Engineer: A proline in a target loop sits among several nonpolar binder side chains. It belongs to the HPr-rel-A system PqqD family peptide chaperone from Nitrosomonas sp., and the binder is a nanobody, numbered sequentially.

Target: MVEGFYPTQAHYSSFVEECWKTLNYGSLIIEEWDGEFTVFQPDAGKTHYLNEMSVQILIYIENNAPAALSTADICDYLVKKFQLQTDTAFPKQINKTLRRFDELGLVKQIS

Starting binder: DVQLVESGGGSVQAGGSLRLSCAASGRTSSLIVMAWFRQAPGKEREFVVAIVLSSGRASYADSVKGRFTISVDNAKDTVYLQMNSLKPEDTAVYYCAAKGEVYYLKPSEFYWGLGTQVTVSS

The two are predicted to dock like this:
């Protein structure tokens, strides 16, 4: 019998439905250095160092603006784009990244 | 180059319905999102609704949820806004907008229609 990774429906439903928008994406100064990125926020005077997956989260949310995206939408996109094999920890990792981006002023949770 | 042409605006009494259309032409294959914004006299232009063309996923402003519905024609170059239970507060010029994806890390600019007037009288 194959043991599966079966995320509980209630667990995934609670945070994967949280929705996000980018904040001031057009004002960011983003530079790529061999697959890694620096992201400068002029209004905050801060520089962040992001890997490609993290930058693609920002780009995907911006691409869908002004429509908001849920954590679930973002996870589905990343799985397809990067051809990932994921486990039950993946949505939690993405949600943690989004909450960190919210703290840094790169995105905002809107629901 | 994309051109957006709105139609379907007009005057109705409160509680009535209107259906707006926005036809896109030109290099429409680059578009990924279409949206409606509105601007009432003396107010800033505000977001109403957006739809992601590939998935049909829509996002509505709170003030219109449950009353307005966006849809995409099978031709994929036209979107519609069904506006039900209209209120005098919905009176505005409604603008169709469309955009492509981020290019070289930069956001794509919106293309804008010229707008169509919606007037809701009490």
């Amino acid at each position: 019998m194959v043991e599966g990774f079966y995320p509980t429906q209630a667990h995934y439903s609670s945070f994967v439905e949280e929705c996000w928008k980018t904040l001031n994406y057009g004002s960011l100064i983003i530079e790529e250095w061999d697959g890694e990125f620096t992201v400068f926020q002029p209004d905050a005077g801060k520089t962040h160092y992001l890997n490609e997956m993290s930058v693609q989260i920002l780009i995907y949310i911006e691409n869908n603006a002004p429509a908001a995206l849920s954590t679930a939408d973002i996870c589905d996109y990343l799985v397809k784009k990067f051809q990932l094999q994921t486990d039950t920890a993946f949505p939690k990792q993405i949600n943690k990244t989004l909450r960190r981006f919210d703290e840094l002023g790169l995105v905002k949770q809107i629901s | 180059d994309v051109q957006l042409v709105e139609s379907g605006g007009g005057s109705v009494q409160a509680g009535g319905s209107l259906r707006l259309s926005c036809a896109a032409s030109g290099r429409t294959s680059s578009l990924i999102v279409m949206a409606w914004f509105r601007q009432a006299p003396g107010k800033e232009r505000e977001f109403v609704v957006a739809i992601v063309l590939s998935s049909g996923r829509a996002s509505y402003a709170d003030s219109v949820k449950g009353r307005f519905t966006i849809s995409v024609d099978n031709a994929k170059d036209t979107v519609y806004l069904q506006m039900n239970s209209l209120k005098p507060e919905d009176t505005a010029v409604y603008y169709c907008a469309a955009k492509g994806e981020v290019y070289y890390l930069k956001p794509s600019e919106f293309y804008w229609g010229l707008g169509t007037q919606v007037t809701v009288s009490s």

Analyst: That is target Pro66, which meets binder Ala35, Phe37, Phe47, Ala50 and Phe110. Every structure and outcome here is computed, not measured.

Engineer: Binder Val52, in CDR2, rests against target Asn64. What does Val52 to Leu do?

Analyst: It is predicted to be strongly deleterious, with no reliable placement of the binder. The longer side chain may not fit.

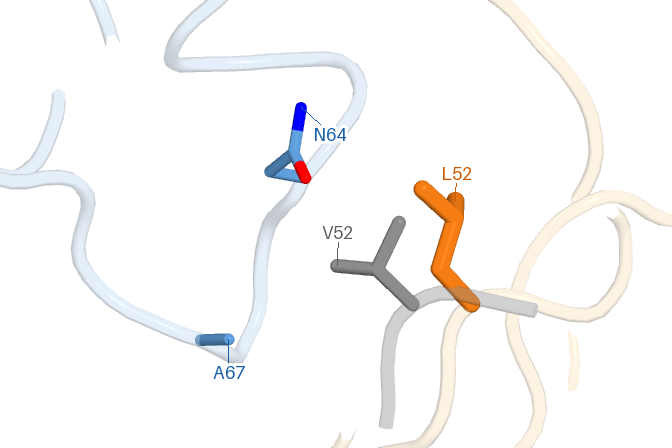
Val52 to Leu beside Asn64 and Ala67, with the old side chain gray, the new one orange and target residues blue. These views use one predicted model apiece and draw its polar contacts as dashes; only those that persist from model to model count as bonds in the text.

Engineer: And Phe110 to Trp, where CDR3 covers target Pro66?

Analyst: This replacement is predicted to be very deleterious too. No credible complex emerges, perhaps because the larger ring crowds the proline.

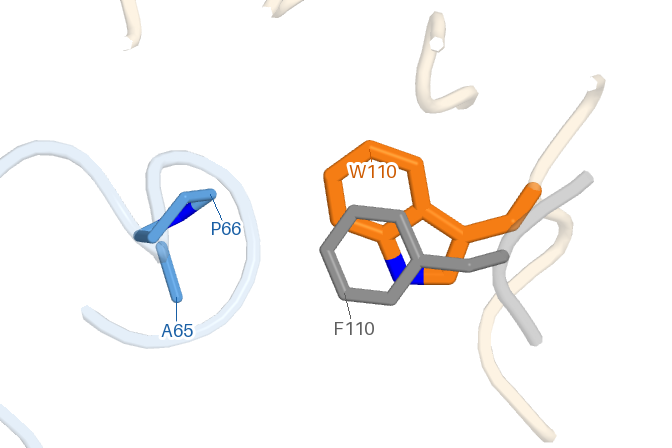
Phe110 to Trp, with target Ala65 and Pro66.

Engineer: Val102, in CDR3, touches target Tyr25, Ile59, Glu62 and Asn63, and its backbone hydrogen-bonds to Asn63. What about Val102 to Leu?

Analyst: That is predicted to be deleterious. Leucine retains only the packing against Ile59 and Asn63, suggesting that extra length displaces the loop.

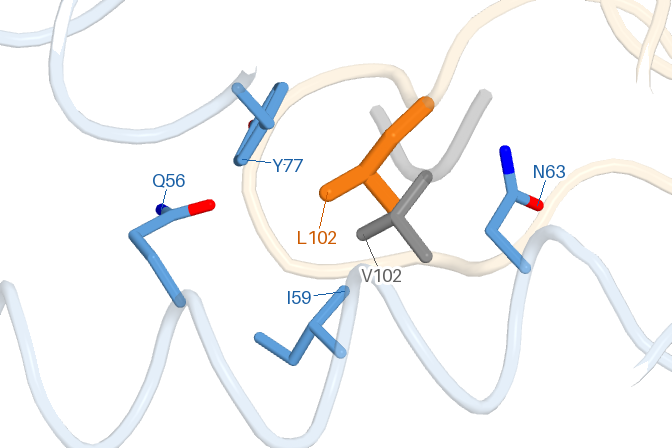
Val102 to Leu, with target Gln56, Ile59, Asn63 and Tyr77.

Engineer: Suppose Val102 to Thr comes with Ile32 to Leu, in CDR1, where isoleucine contacts target Asn63.

Analyst: Together they are predicted to be beneficial, and this mutant becomes the working design. Leu32 reaches target Tyr60 as well as Asn63, while Thr102 only grazes Asn63. Binder Val52 shifts from target Asn64 to Leu69, and binder Arg57 gains a salt bridge to Glu17 and a hydrogen bond to Ser70. Neither replacement can be credited alone.

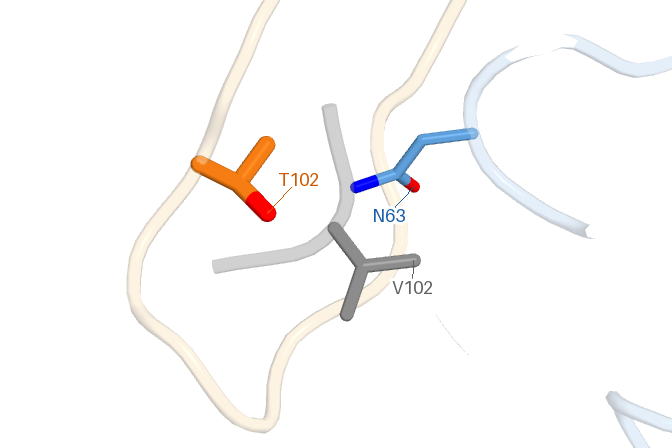
Val102 to Thr, with target Asn63.

Engineer: With Leu32 against target Tyr60 and Asn63, how does Leu32 to Trp fare?

Analyst: The effect is predicted to be severely deleterious, and the binder's position becomes uncertain. Tryptophan is probably too bulky here.

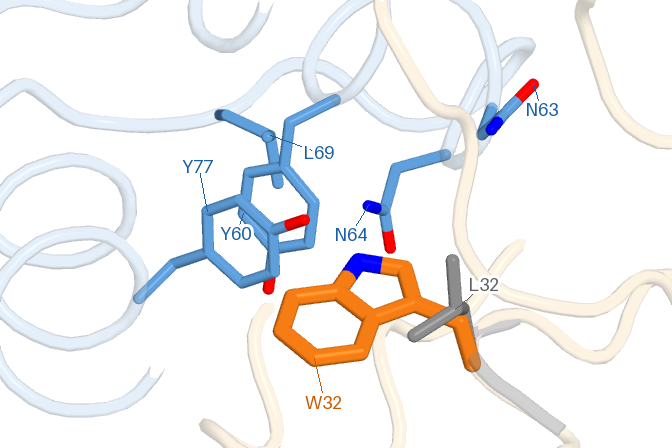
Leu32 to Trp on the earlier pose, with target Tyr60, Asn63, Asn64, Leu69 and Tyr77.

Engineer: Lys99, in CDR3, hydrogen-bonds to the backbone of target Glu62 and Ala65 and touches Asn63. What of Lys99 to Arg?

Analyst: Arginine is predicted to be beneficial and joins the working design. It keeps those contacts and adds a salt bridge to Glu62, plausibly because its broad guanidinium group can serve backbone and carboxylate together. Binder Ser55 also gains a hydrogen bond to target Asp73.

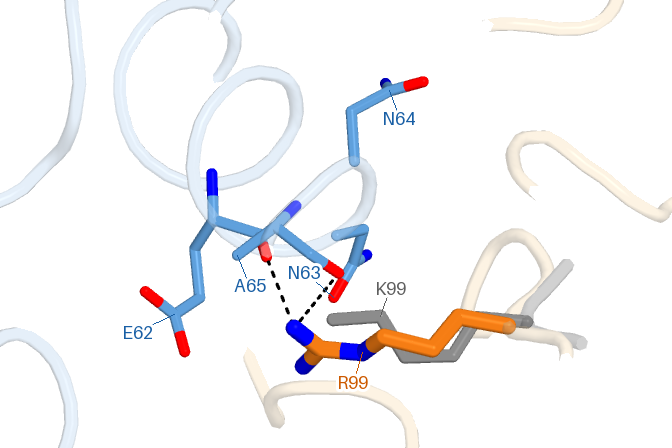
Lys99 to Arg, with target Glu62, Asn63, Asn64 and Ala65.

Engineer: Leu32 now touches target Tyr60, Asn63 and Asn64. What happens with Leu32 to Pro?

Analyst: The mutant is predicted to be strongly deleterious and has no dependable pose. Proline may lack the reach or distort CDR1.

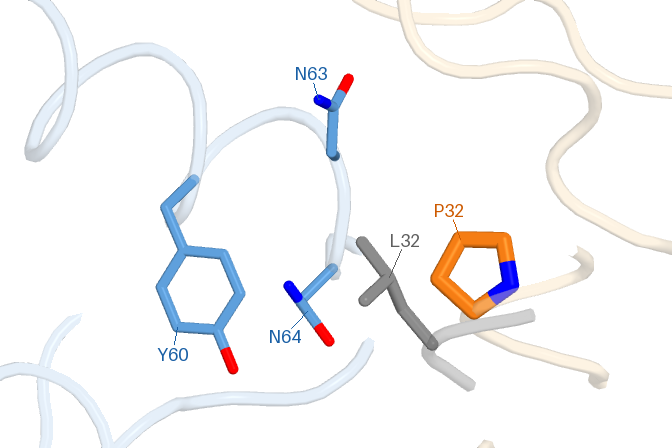
Leu32 to Pro, with target Tyr60, Asn63 and Asn64.

Engineer: Ser59, in CDR2, hydrogen-bonds to the backbone of target Ala68. How about Ser59 to Gly?

Analyst: Losing that side chain is predicted to be highly deleterious, leaving the complex unresolved. The missing hydroxyl or a looser backbone could be responsible.

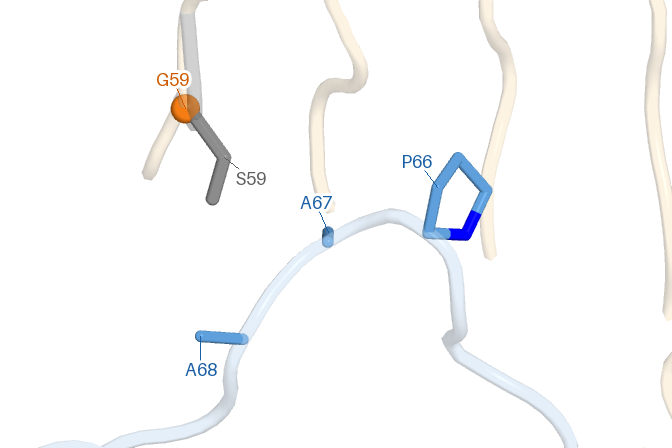
Ser59 to Gly on the earlier pose, with target Pro66, Ala67 and Ala68.

Engineer: Take Arg99 to Lys with Leu105 to Pro. Arg99 pairs with target Glu62, while Leu105, in CDR3, lies against target Ile30, Phe37 and Val55 and makes a backbone hydrogen bond to Tyr25.

Analyst: The combination is predicted to be deleterious. Both positions keep their hydrogen bonds, but the salt bridge and the leucine's hydrophobic contacts disappear. Lysine already does less well than arginine, so the proline's share is unclear.

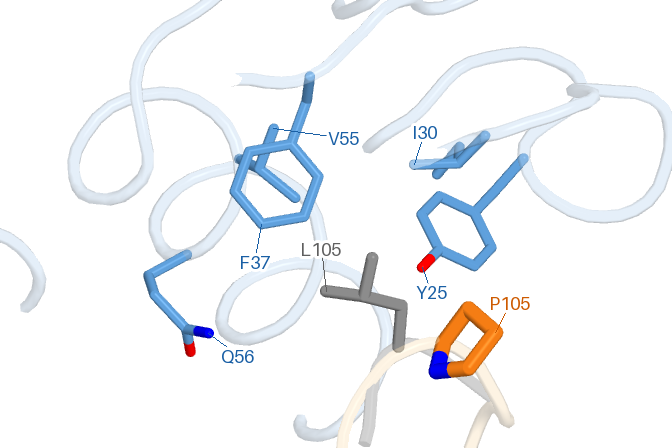
Leu105 to Pro, with target Tyr25, Ile30, Phe37, Val55 and Gln56.

Engineer: What does Leu32 to Asn do, in that spot against target Tyr60, Asn63 and Asn64?

Analyst: It is predicted to be deleterious by a wide margin. Asparagine hardly reaches those residues, and binder Arg99 loses its salt bridge. With the tryptophan and proline results, this suggests the position suits a medium aliphatic side chain.

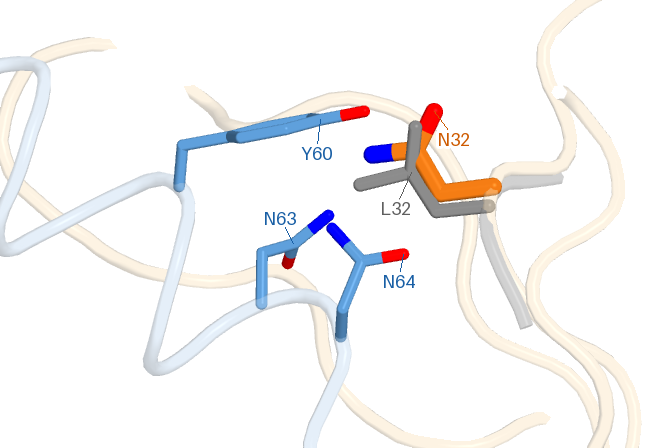
Leu32 to Asn, with target Tyr60, Asn63 and Asn64.

Engineer: Arg57, in CDR2, forms salt bridges with target Glu17 and Asp73, hydrogen-bonds to Ser70 and touches Cys19. And Arg57 to Tyr?

Analyst: Tyrosine is predicted to be severely deleterious, with no convincing binding mode. A neutral ring presumably cannot satisfy this acidic patch.

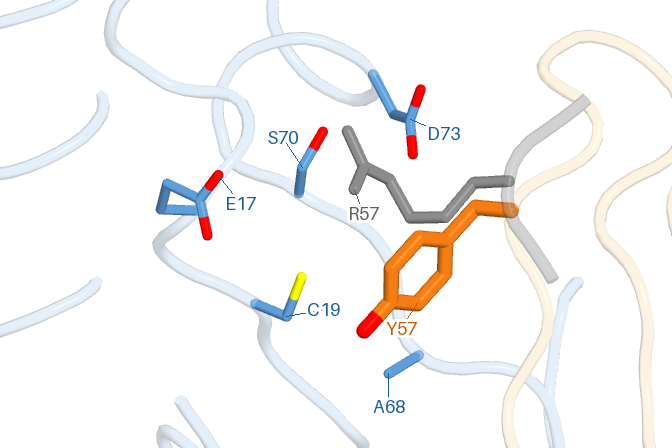
Arg57 to Tyr, with target Glu17, Cys19, Ala68, Ser70 and Asp73.

Engineer: Ser54, also in CDR2, just brushes target Tyr60. What comes of Ser54 to Trp?

Analyst: That mutant is predicted to be strongly deleterious. Tryptophan meets target Gln9, and binder Leu32 loses Asn64, but these small shifts do not explain so large a drop.

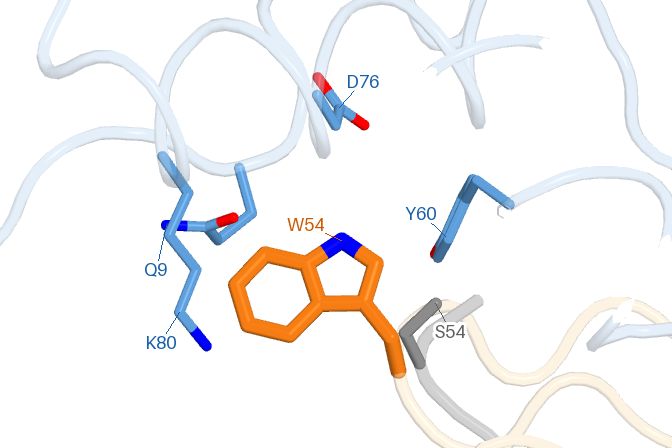
Ser54 to Trp, with target Gln9, Tyr60, Asp76 and Lys80.

Engineer: In the working design, Thr102 hydrogen-bonds to target Asn63. What about Thr102 to Ser?

Analyst: Serine is predicted to be beneficial and is carried forward. The hydrogen bond stays, while binder Leu32 lets go of target Asn64. The contacts offer no clear reason, though a smaller side chain may settle more easily, which would fit leucine's result here.

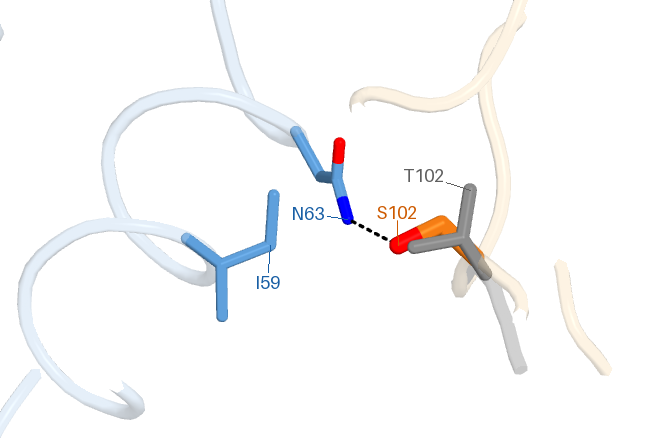
Thr102 to Ser, with target Ile59 and Asn63.

Engineer: Consider Leu32 to Asn with Ala50 to Tyr. Leu32 contacts target Tyr60 and Asn63, and Ala50, in CDR2, sits against Pro66 and Ala67.

Analyst: This pair is predicted to be very deleterious and gives no trustworthy arrangement. Tyrosine might crowd the target loop, but Asn32 already fares badly alone.

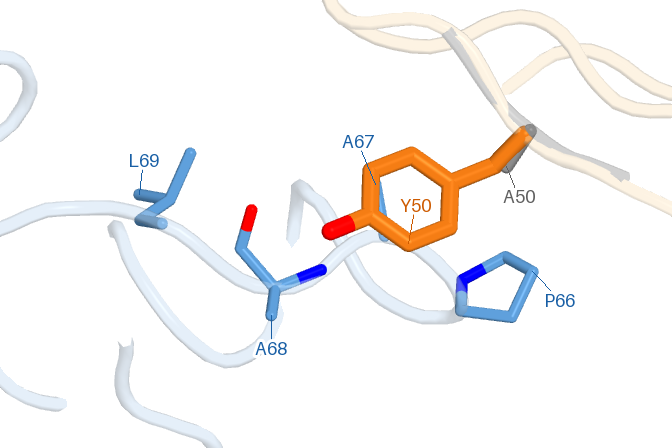
Ala50 to Tyr on the earlier pose, with target Pro66, Ala67, Ala68 and Leu69.

Engineer: How does Ser55 to Asp fare, where CDR2 hydrogen-bonds to target Asp73?

Analyst: Aspartate is predicted to be strongly deleterious, and the binder cannot be placed reliably. The neighboring carboxylates likely repel.

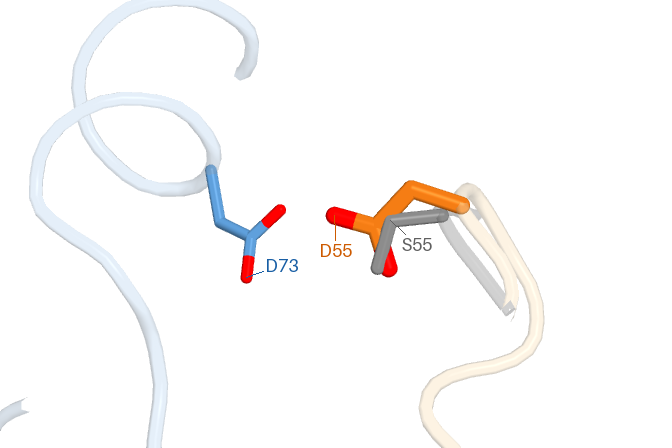
Ser55 to Asp on the earlier pose, with target Asp73.

Engineer: And Ser102 to Arg with Leu105 to Phe? Ser102 bonds to target Asn63, while Leu105 bonds to Tyr25 and lies against target Phe37, Val55 and Ile59.

Analyst: Jointly they are predicted to be highly deleterious, with no well-defined complex. Both add bulk, and either could be the cause.

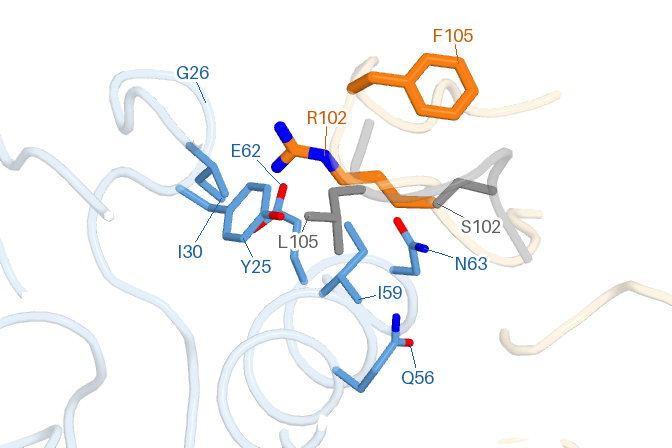
Ser102 to Arg and Leu105 to Phe on the earlier pose, with target Tyr25, Gly26, Ile30, Gln56, Ile59, Glu62 and Asn63.

Engineer: Which design comes out best?

Analyst: The one carrying Ile32 to Leu, Lys99 to Arg and Val102 to Ser. It is predicted to be far better than the start, with a confidently modelled interface.

Its sequence: DVQLVESGGGSVQAGGSLRLSCAASGRTSSLLVMAWFRQAPGKEREFVVAIVLSSGRASYADSVKGRFTISVDNAKDTVYLQMNSLKPEDTAVYYCAARGESYYLKPSEFYWGLGTQVTVSS

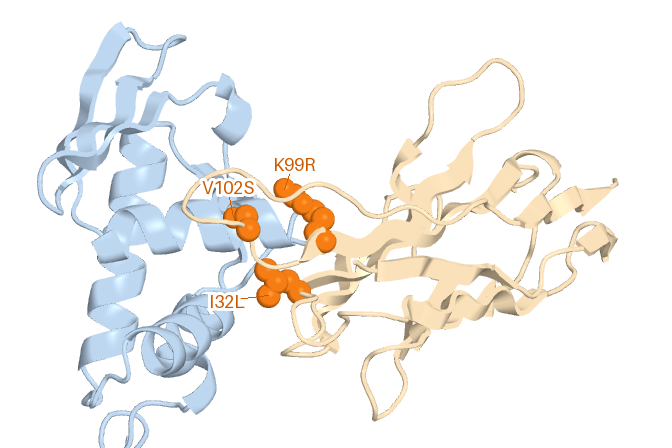
The final complex, with the target pale blue, the binder pale orange and the changed side chains as orange spheres.

Engineer: What does this target want from a binder?

Analyst: The predictions favor a snug nonpolar cradle for target Pro66, made by binder Ala35, Phe37, Phe47, Ala50 and Phe110. Binder Leu32 supplies a medium aliphatic side chain against target Tyr60 and Asn63, and Leu105 covers the hydrophobic patch of target Phe37, Val55 and Ile59.

Around those, they favor arginines at binder positions 57 and 99, facing target Asp73 and Glu62, and small hydroxyl side chains at 55, 59 and 102, bonding to Asp73, the Ala68 backbone and Asn63. They disfavor extra bulk at binder positions 32, 52, 54, 102 and 110, proline or asparagine at 32, glycine at 59, losing the charge at 57, and an acid facing target Asp73.